# Side-chain recognition between a minibinder and a nuclear transport factor 2 family protein

Target, a nuclear transport factor 2 family protein from Negativicutes: MLSLEERIQKLEDIRACEQLQYQYEYFLDHGYQGEGIASLFTEDGLWEIKGCGGTAQGHEAIKAHAVRLGKAIPWGQHNMMAPMVEISEDGQTATGSFCLVCLLTMTDDQGEDDAYVLVGKYKNKYTKVDGKWYFQELTGMIEKTAPWEKGWVKETLTRESW

Starting minibinder, 68 residues: GMTPEELRKRPKYEAIKEFILKKYGATEEELDLVMREFLRKNPNVPPEKAETDFLKFYDKMFRLASSI

The predicted pose of the binder on its target:
């Protein structure tokens, strides 16, 4: 049976893991800030987006990947929701999942902007290092992507991959 | 419509494949998945445009997928 202090610590740990996702959302929506994004990961952390979204491992690769993304997306709003976080028995690792609904503007190579909706999920692993939580693995999966005007039934652009 | 086998036989396919694998860090499995999606959505693509249109499609899918 957990003591009161252990119960409080577990709740704080869950909230800290959830906050990492919201900080990630913030950095994406405010210029794909590579330094900020990388700071949320362990030194060897993995940023992986399944379905041809790429992989970046370690802070230098994560920062480089973010810079490329920011050049193509003048505006985005990532809405992270439905957190489910479980802390391990020893309190030093965790797993978690989120749902995503994302609205974004993309500029094509002709300078034309268009609106897209992206629907996906995350399945994450977390590690506590010196009392602070980090992403060990952030794994994103696109389930539906479509031009906003067309929708995901008639004009799905990405396969589901979960 | 064009089949994956027909696209792989196009003169520039191998160069485009190597470019995609290097530029996007893609696996051959990921490339094949995106190629099949491209052909499904573009069943009437002219053979002479298929290579260029596939490369454009790949870049678009990568940009969308990697945005999250």
């Amino acid at each position: 049976m957990l003591s009161l202090e252990e119960r409080i610590q577990k709740l704080e740990d869950i909230r800290a893991c959830e906050q990492l996702q919201y900080q990630y959302e913030y950095f994406l929506d405010h210029g794909y800030q590579g330094e900020g994004i990388a700071s949320l990961f362990t030194e060897d952390g993995l940023w992986e987006i399944k379905g041809c979204g790429g992989t970046a491992q370690g802070h230098e690769a994560i920062k480089a990947h973010a810079v490329r993304l920011g050049k193509a997306i003048p505006w985005g709003q990532h809405n992270m929701m439905a957190p489910m976080v479980e802390i391990s028995e020893d309190g030093q690792t965790a797993t978690g999942s989120f749902c995503l609904v994302c609205l974004l503007t993309m500029t094509d190579d002709q300078g034309e902007d268009d609106a897209y909706v992206l629907v996906g999920k995350y399945k994450n692993k977390y590690t506590k290092v010196d009392g602070k939580w980090y992403f060990q693995e952030l794994t994103g999966m696109i389930e539906k992507t479509a031009p906003w005007e067309k929708g995901w039934v008639k004009e799905t652009l990405t396969r589901e991959s979960w | 419509g064009m089949t994956p086998e027909e696209l792989r036989k196009r003169p520039k396919y191998e160069a485009i494949k190597e470019f995609i694998l290097k530029k996007y860090g893609a696996t051959e499995e990921e490339l094949d998945l995106v190629m099949r999606e491209f052909l499904r959505k573009n069943p009437n693509v002219p053979p002479e445009k298929a290579e260029t249109d596939f490369l454009k499609f790949y870049d678009k899918m990568f940009r969308l997928a990697s945005s999250i």

The site on the target includes nonpolar strand residues such as Ile49, Leu100, Met106 and Ile142, along with a helix bearing His65, Arg68, Leu69 and Ala72. Two target loops also contribute, a glycine-rich one from Lys50 to Gly54 and a partly charged one from Thr156 to Trp162.

All structures and binding effects described here are computed predictions, not experimental measurements. Each candidate is made from, and compared with, the current lead, meaning the best design so far.

1. The first candidate has isoleucine in place of Ala65, in helix 4 of the binder. The starting design has no reliable placement on the target, so the alanine has no assignable contacts. The mutation is predicted to strengthen binding, and the candidate becomes the current lead. Ile65 lies against target Gly51, Cys52, Gly53 and Ile142. A larger hydrocarbon probably fills space between loop and strand that a methyl group leaves empty.

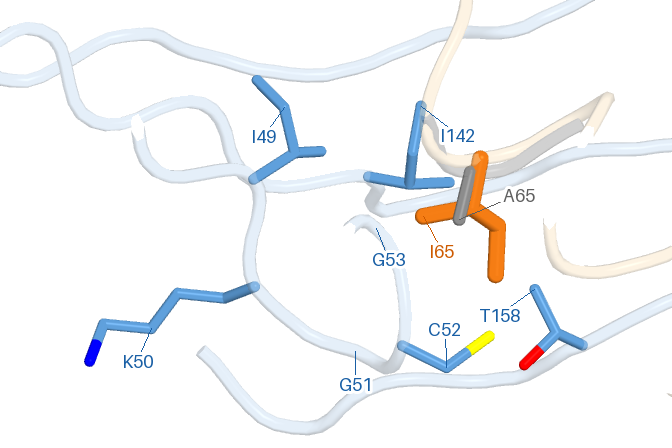
Isoleucine (orange) in place of binder Ala65 (gray), with target residues in blue, including Gly51, Cys52 and Ile142. In every panel, a dashed line is a polar contact in that particular model; the text counts only contacts that most of the models share.

2. Asparagine in place of Glu30 and arginine in place of Leu33, both in binder helix 3, accompany glutamine in place of Leu64 in helix 4. Glu30 touches target Cys52, Leu33 grazes target Gly51 and Glu160, and Leu64 rests on target Met106 and Tyr116. This candidate is predicted to bind much more weakly and is dropped. No dependable complex emerges. An amide on a nonpolar patch is a plausible cost at position 64, but the mutations cannot be judged separately.

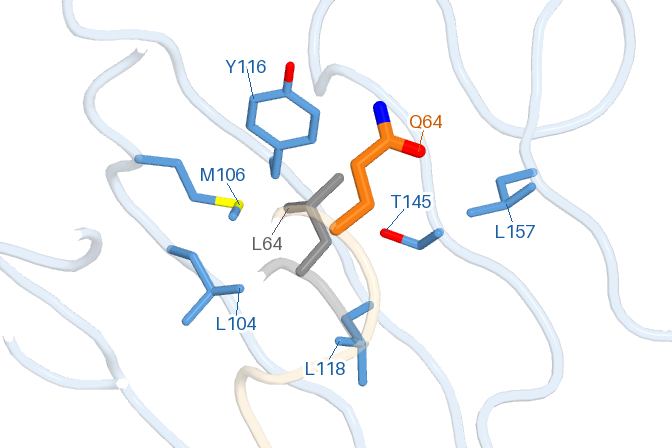
Glutamine in place of binder Leu64, with target Met106, Tyr116 and Leu118.

3. Lysine stands in place of Ile68, the binder's C-terminal residue. The isoleucine sits among target Ile49, His78, Leu100, Tyr122, Gly140 and Ile142, and its backbone hydrogen-bonds to target Tyr24 and Tyr122. The change is expected to hurt greatly, so Ile68 stays. The binder loses its defined position, probably because this largely nonpolar pocket cannot repay the cost of stripping water from a charged amine.

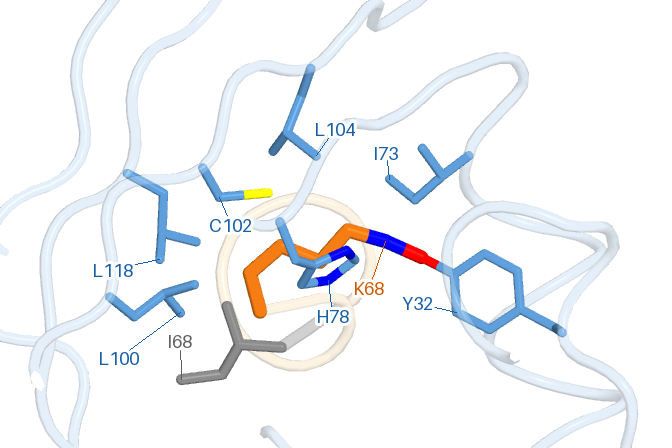
Lysine in place of binder Ile68, with target His78, Leu100 and Leu118.

4. At the end of binder helix 4, phenylalanine appears in place of Ser67, whose backbone hydrogen-bonds to target Tyr32 and His78. The modelled interaction gets far weaker, and serine is retained. The candidate cannot be placed with confidence. Where the main chain approaches the target this closely, there may be no room for an aromatic ring.

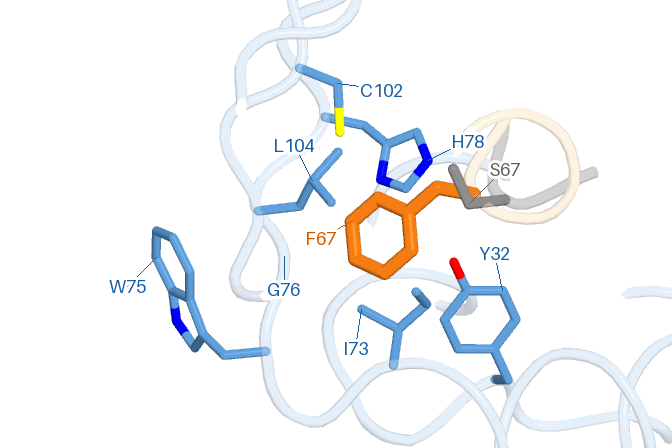
Phenylalanine in place of binder Ser67, with target Tyr32, His78 and Leu104.

5. This candidate pairs glutamine in place of Glu37, in binder helix 3, with asparagine in place of Ser66, in helix 4. The old residues touch target Thr158 and Gly53, respectively. Together the mutations are predicted to improve binding, and both pass into the current lead. Gln37 contacts target Leu157 and hydrogen-bonds to its backbone. Asn66 hydrogen-bonds to target His65 and the Gly53 backbone while leaning on Leu69. Both amides seem to find well-placed polar partners, though neither can be credited alone.

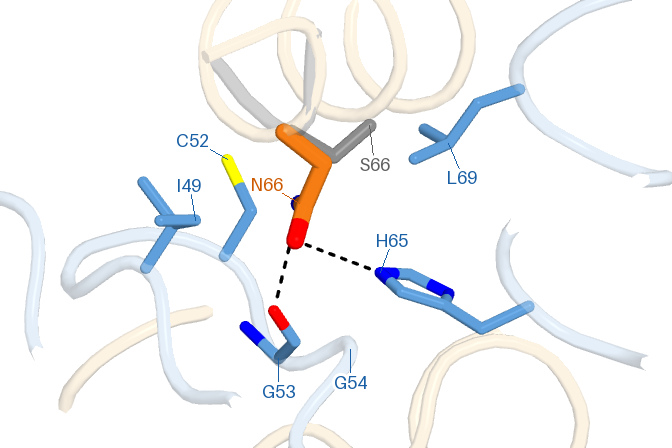
Asparagine in place of binder Ser66, with target Gly53, His65 and Leu69.

6. Aspartate in place of Lys41, in binder helix 3, comes with tyrosine in place of Asn66. The lysine hydrogen-bonds to the backbone of target Thr156, and the asparagine links target Gly53 and His65. The pair is predicted to impair binding severely and is not kept. With no credible bound arrangement to inspect, the cause is uncertain, but the ring may crowd the space that suits an amide, and an aspartate side chain cannot donate a hydrogen bond as lysine does.

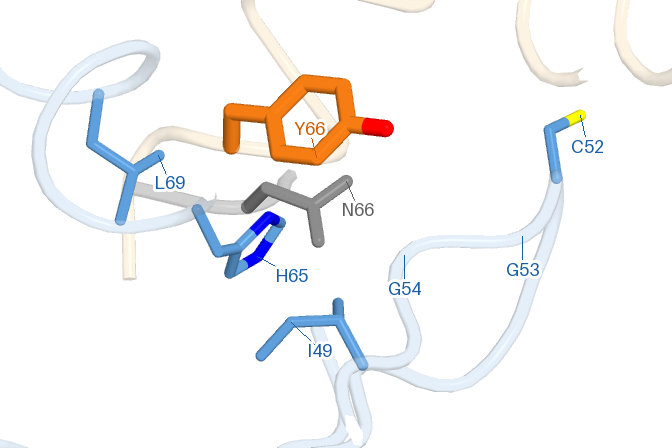
Tyrosine in place of binder Asn66, with target Gly53, Gly54 and His65.

7. The sole mutation is aspartate in place of Phe62, a binder helix 4 residue whose ring covers target Cys52, Gly53, Gly54, His65 and Arg68. Predicted binding weakens sharply, leaving the current lead unchanged. Asp62 still touches target Cys52 and forms a salt bridge with Arg68, but the ring's other contacts vanish, as do the hydrogen bonds of binder Asn66. An ion pair is apparently poor compensation for a flat surface laid over exposed glycine backbone.

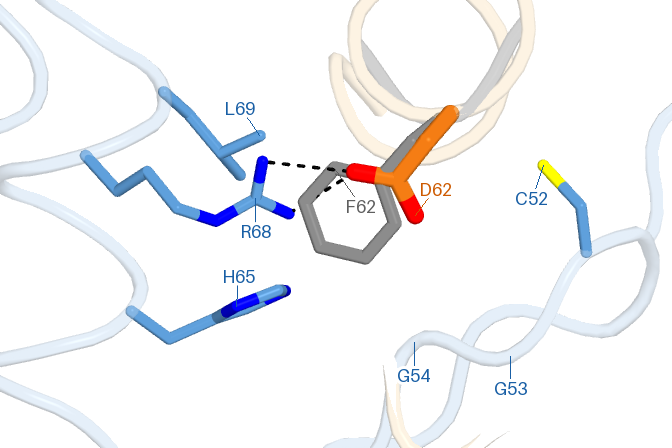
Aspartate in place of binder Phe62, with target Cys52, His65 and Arg68.

8. Here the binder has leucine in place of Phe62, phenylalanine in place of Leu64 and valine in place of Ile68. On the target, the old residues meet the glycine-rich loop and adjoining helix, the Met106 and Tyr116 patch, and the pocket around Leu100, respectively. The combination is predicted to weaken binding greatly and is discarded. It yields no trustworthy geometry. Since every replacement is nonpolar, shape probably matters as well as hydrophobicity, although the responsible position is unknown.

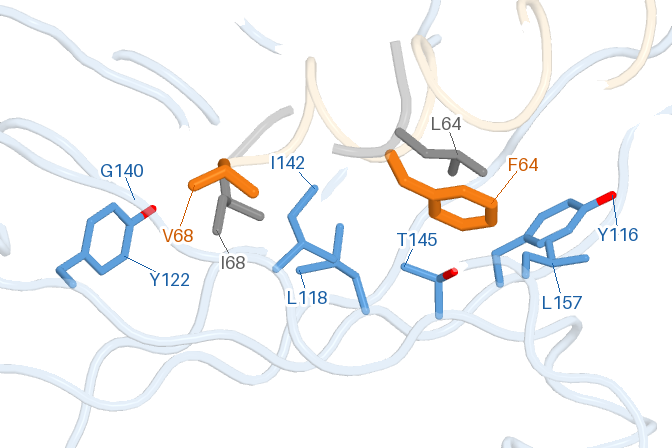
Valine in place of binder Ile68 and phenylalanine in place of Leu64, with target Tyr116, Tyr122 and Ile142.

9. Phenylalanine is tried in place of binder Asn66, the hydrogen-bonding partner of target Gly53 and His65. The candidate is predicted to bind far more weakly, and asparagine remains. Again the binder has no settled position. The result resembles that of the tyrosine-bearing candidate 6, now without a second mutation, and suggests that a rigid ring does not fit between the target's loop and helix here.

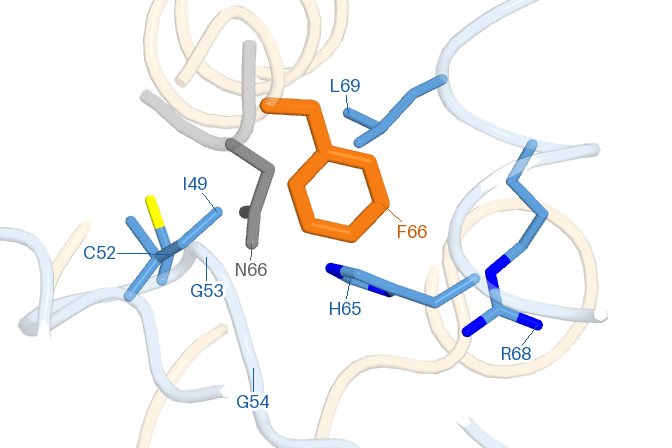
Phenylalanine in place of binder Asn66, with target Gly53, His65 and Leu69.

10. The binder receives leucine in place of Glu30, glutamate in place of Leu33 and, in helix 4, leucine in place of Met61. Glu30 touches target Gly51 and Cys52 and hydrogen-bonds to the Gly53 backbone, Leu33 brushes target Arg159, and Met61 meets target Leu157. The set is expected to hurt substantially, and none of it is carried forward. Glu33 gains a salt bridge to target Arg159 and Leu61 reaches target Cys52, but binder positions 24, 30 and 37 lose hydrogen bonds to the target backbone. Those losses may outweigh the gains.

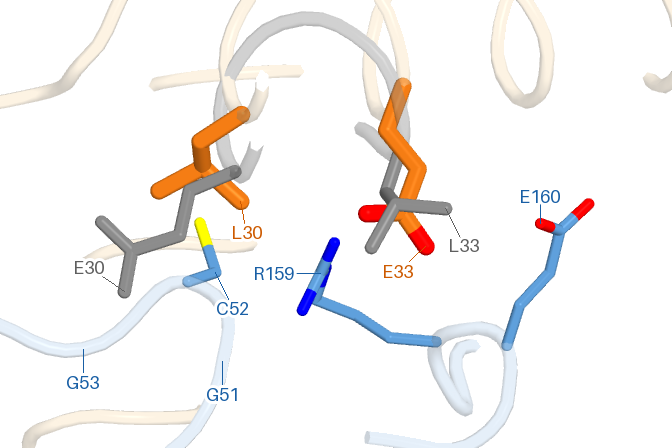
Leucine in place of binder Glu30 and glutamate in place of Leu33, with target Cys52, Gly53 and Arg159.

11. Binder helix 4 carries isoleucine in place of Arg63, which contacts target Ala72 and Met106 and hydrogen-bonds to the Thr107 backbone. The modelled interaction gets stronger, making this the current lead. Ile63 gives up the hydrogen bond but nestles among target Leu69, Ala72, Ile73 and Met106, and binder Lys60 now also reaches that methionine. A compact hydrocarbon probably suits this nonpolar surface better than a long, charged side chain.

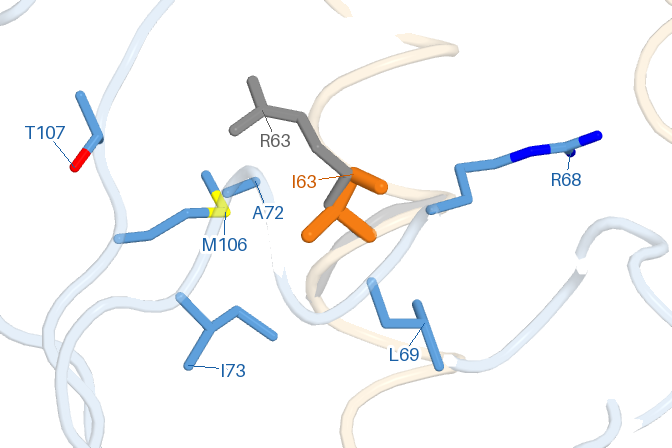
Isoleucine in place of binder Arg63, with target Leu69, Ala72, Ile73 and Met106.

12. Glutamate in place of Lys23, in binder helix 2, joins leucine in place of Lys41 and valine in place of Ile65. Lys23 scarcely reaches target Arg68, Lys41 pairs with target Glu155 and the Thr156 backbone, and Ile65 touches target Cys52 and Ile142. The candidate is predicted to bind more tightly, and all three mutations enter the current lead. Glu23 forms a salt bridge with target Arg68, Leu41 rests on target Leu157, and Val65 adds target Ile49 and Trp162 to the isoleucine's contacts. Better charge matching and a closer nonpolar fit may both contribute.

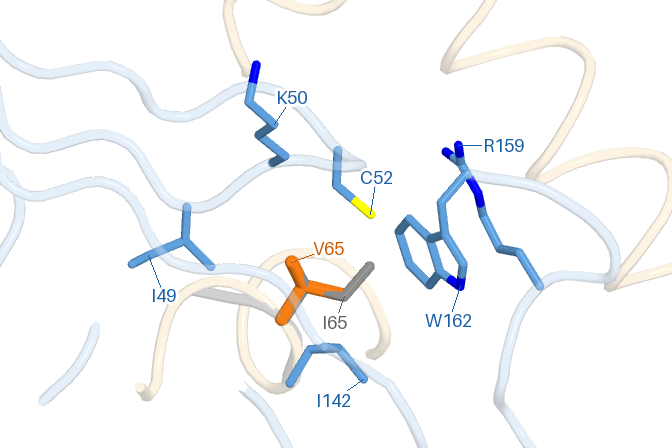
Valine in place of binder Ile65, with target Ile49, Cys52, Ile142 and Trp162.

13. Serine is put in place of binder Val65, which is surrounded by target Ile49, Cys52, Ile142 and Trp162. This is predicted to weaken binding, so valine stays. Ser65 hydrogen-bonds to the backbone of target Lys50 but keeps only Cys52 among the former neighbours. As with the starting alanine, the side chain probably offers too little nonpolar bulk.

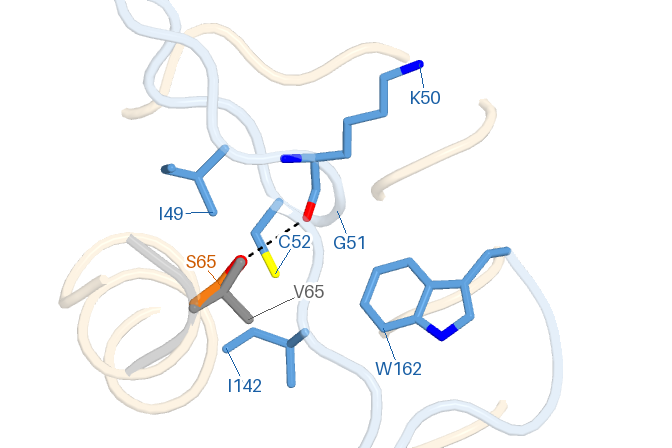
Serine in place of binder Val65, with target Lys50, Cys52 and Ile142.

14. The mutation is methionine in place of binder Asn66, whose amide bridges target Gly53 and His65. It is predicted to impair binding and is not adopted. Met66 lies against target Ile49, Gly54, His65 and Leu69 without the amide's hydrogen bonds, and target Arg68 switches its salt bridge from binder Glu23 to Asp59. A flexible chain seems easier to accommodate than a ring, yet still a poor substitute for the polar contacts.

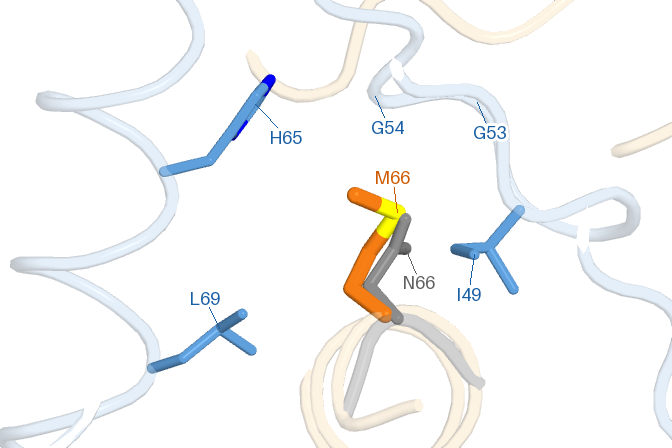
Methionine in place of binder Asn66, with target Ile49, His65 and Leu69.

15. Histidine in place of Tyr24, in binder helix 2, is combined with lysine in place of Glu30. The tyrosine touches target Arg68 and shares a main-chain hydrogen bond with target Gly54, while the glutamate engages target Gly51 to Gly53. Much weaker binding is predicted, and the current lead stands. His24 hydrogen-bonds to target Arg68 but loses the main-chain link, and binder Gln37 releases target Leu157 and Arg159. Lys30 keeps the glutamate's contacts, so these do not reveal what the charge reversal costs.

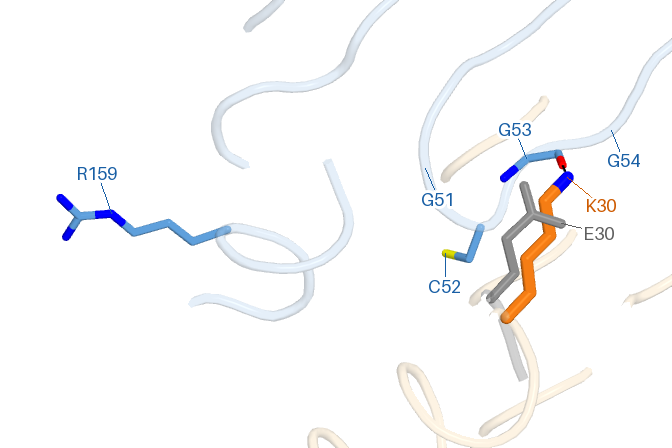
Lysine in place of binder Glu30, with target Gly51, Cys52 and Gly53.

16. This candidate has glutamate in place of binder Phe62, the ring spanning the target's glycine-rich loop, His65 and Arg68. The modelled interaction gets weaker, and phenylalanine is kept. Glu62 touches target Cys52 and pairs with target Arg68, which loses its salt bridge to binder Glu23. The penalty is milder than that of aspartate in an earlier lead, but the likely cause is again lost surface contact, here with one ion pair merely traded for another.

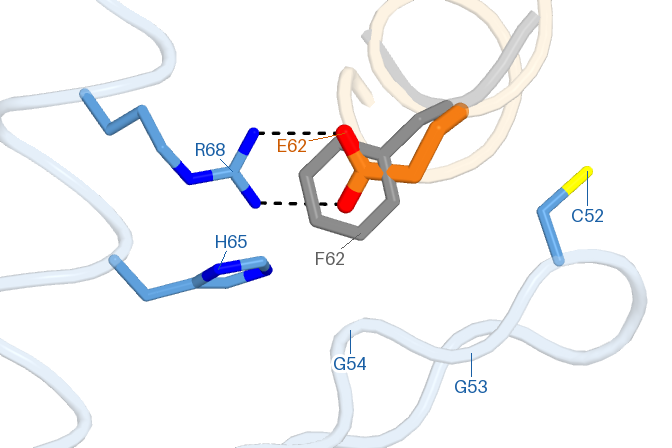
Glutamate in place of binder Phe62, with target Cys52, His65 and Arg68.

17. Asparagine sits in place of binder Leu33, which lies alongside target Arg159. Predicted binding is essentially unchanged, and the current lead is retained. Asn33 only skims target Trp162. Binder Gln37 loses its hold on that loop, while binder Arg40 shifts its hydrogen bond from the backbone of target Thr158 to that of Thr156. This part of the interface appears able to rearrange at little cost.

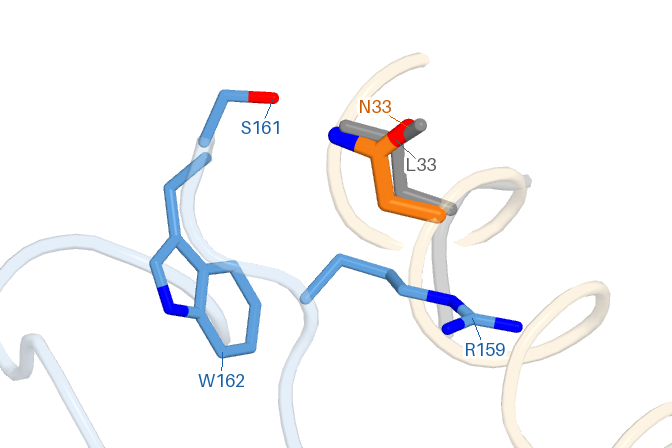
Asparagine in place of binder Leu33, with target Arg159, Ser161 and Trp162.

18. The binder takes serine in place of Leu33, isoleucine in place of Leu41 and aspartate in place of Phe62. The leucines touch target Arg159 and Leu157, respectively, and the ring covers the target's glycine-rich loop and neighbouring helix. These mutations are expected to hurt greatly and are set aside. Ser33 makes only glancing contact, Ile41 meets target Glu155 and Leu157, and Asp62 displaces binder Glu23 as the ionic partner of target Arg68. Candidate 7 suggests that the aspartate alone could account for the decline.

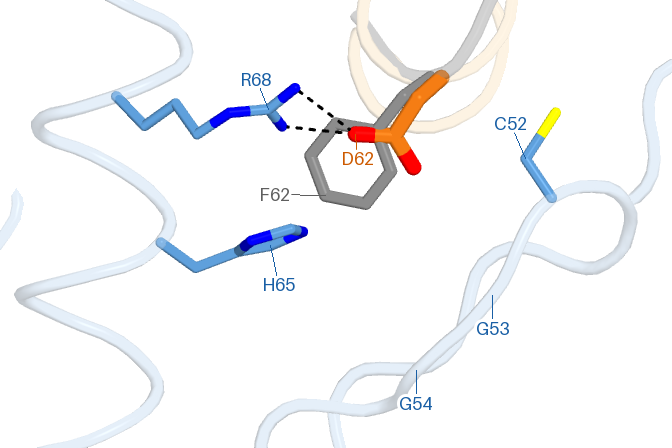
Aspartate in place of binder Phe62, with target Gly53, Gly54 and Arg68.

The best design overall is candidate 12, which is predicted to bind far more tightly than the start. It differs from that design by Glu23, Gln37, Leu41, Ile63, Val65 and Asn66.

Final sequence: GMTPEELRKRPKYEAIKEFILKEYGATEEELDLVMRQFLRLNPNVPPEKAETDFLKFYDKMFILVNSI

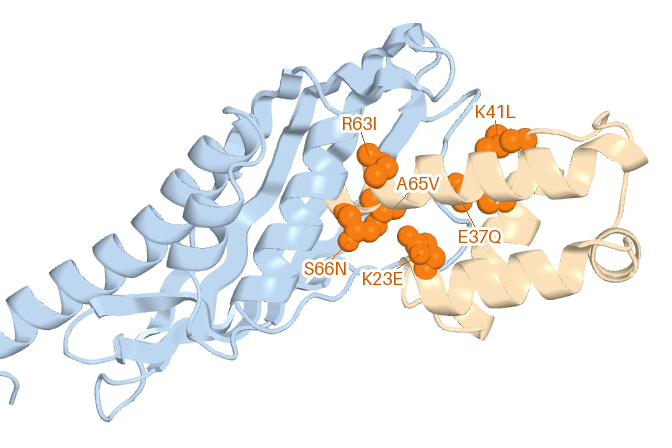
The whole final complex, with the target pale blue, the binder pale orange and side chains that differ from the start as orange spheres.

The predictions favor an interface carried by binder helix 4 and the C-terminus. They prefer phenylalanine at binder position 62 over the target's glycine-rich loop, isoleucine at 63 against target Ala72, Ile73 and Met106, valine or isoleucine at 65 beside target Ile142, and isoleucine at 68 in the pocket around target Leu100. Among these nonpolar residues, they favor asparagine at 66 for its hydrogen bonds and a small serine at 67. Leucine at 64 also appears suitable, though it is never varied alone.

In supporting roles, and on the evidence of combined mutations only, the predictions favor binder Glu23 opposite target Arg68, binder Leu41 against target Leu157, and binder Tyr24, Glu30 and Gln37 hydrogen-bonded to the target's loop backbone. Binder position 33 tolerates either leucine or asparagine. The predictions disfavor aromatic rings at 66 or 67, lysine at 68, and too small a side chain at 65. They also disfavor giving up the amide at 66 for nonpolar contact, or the ring at 62 for an acid, even one that forms a salt bridge.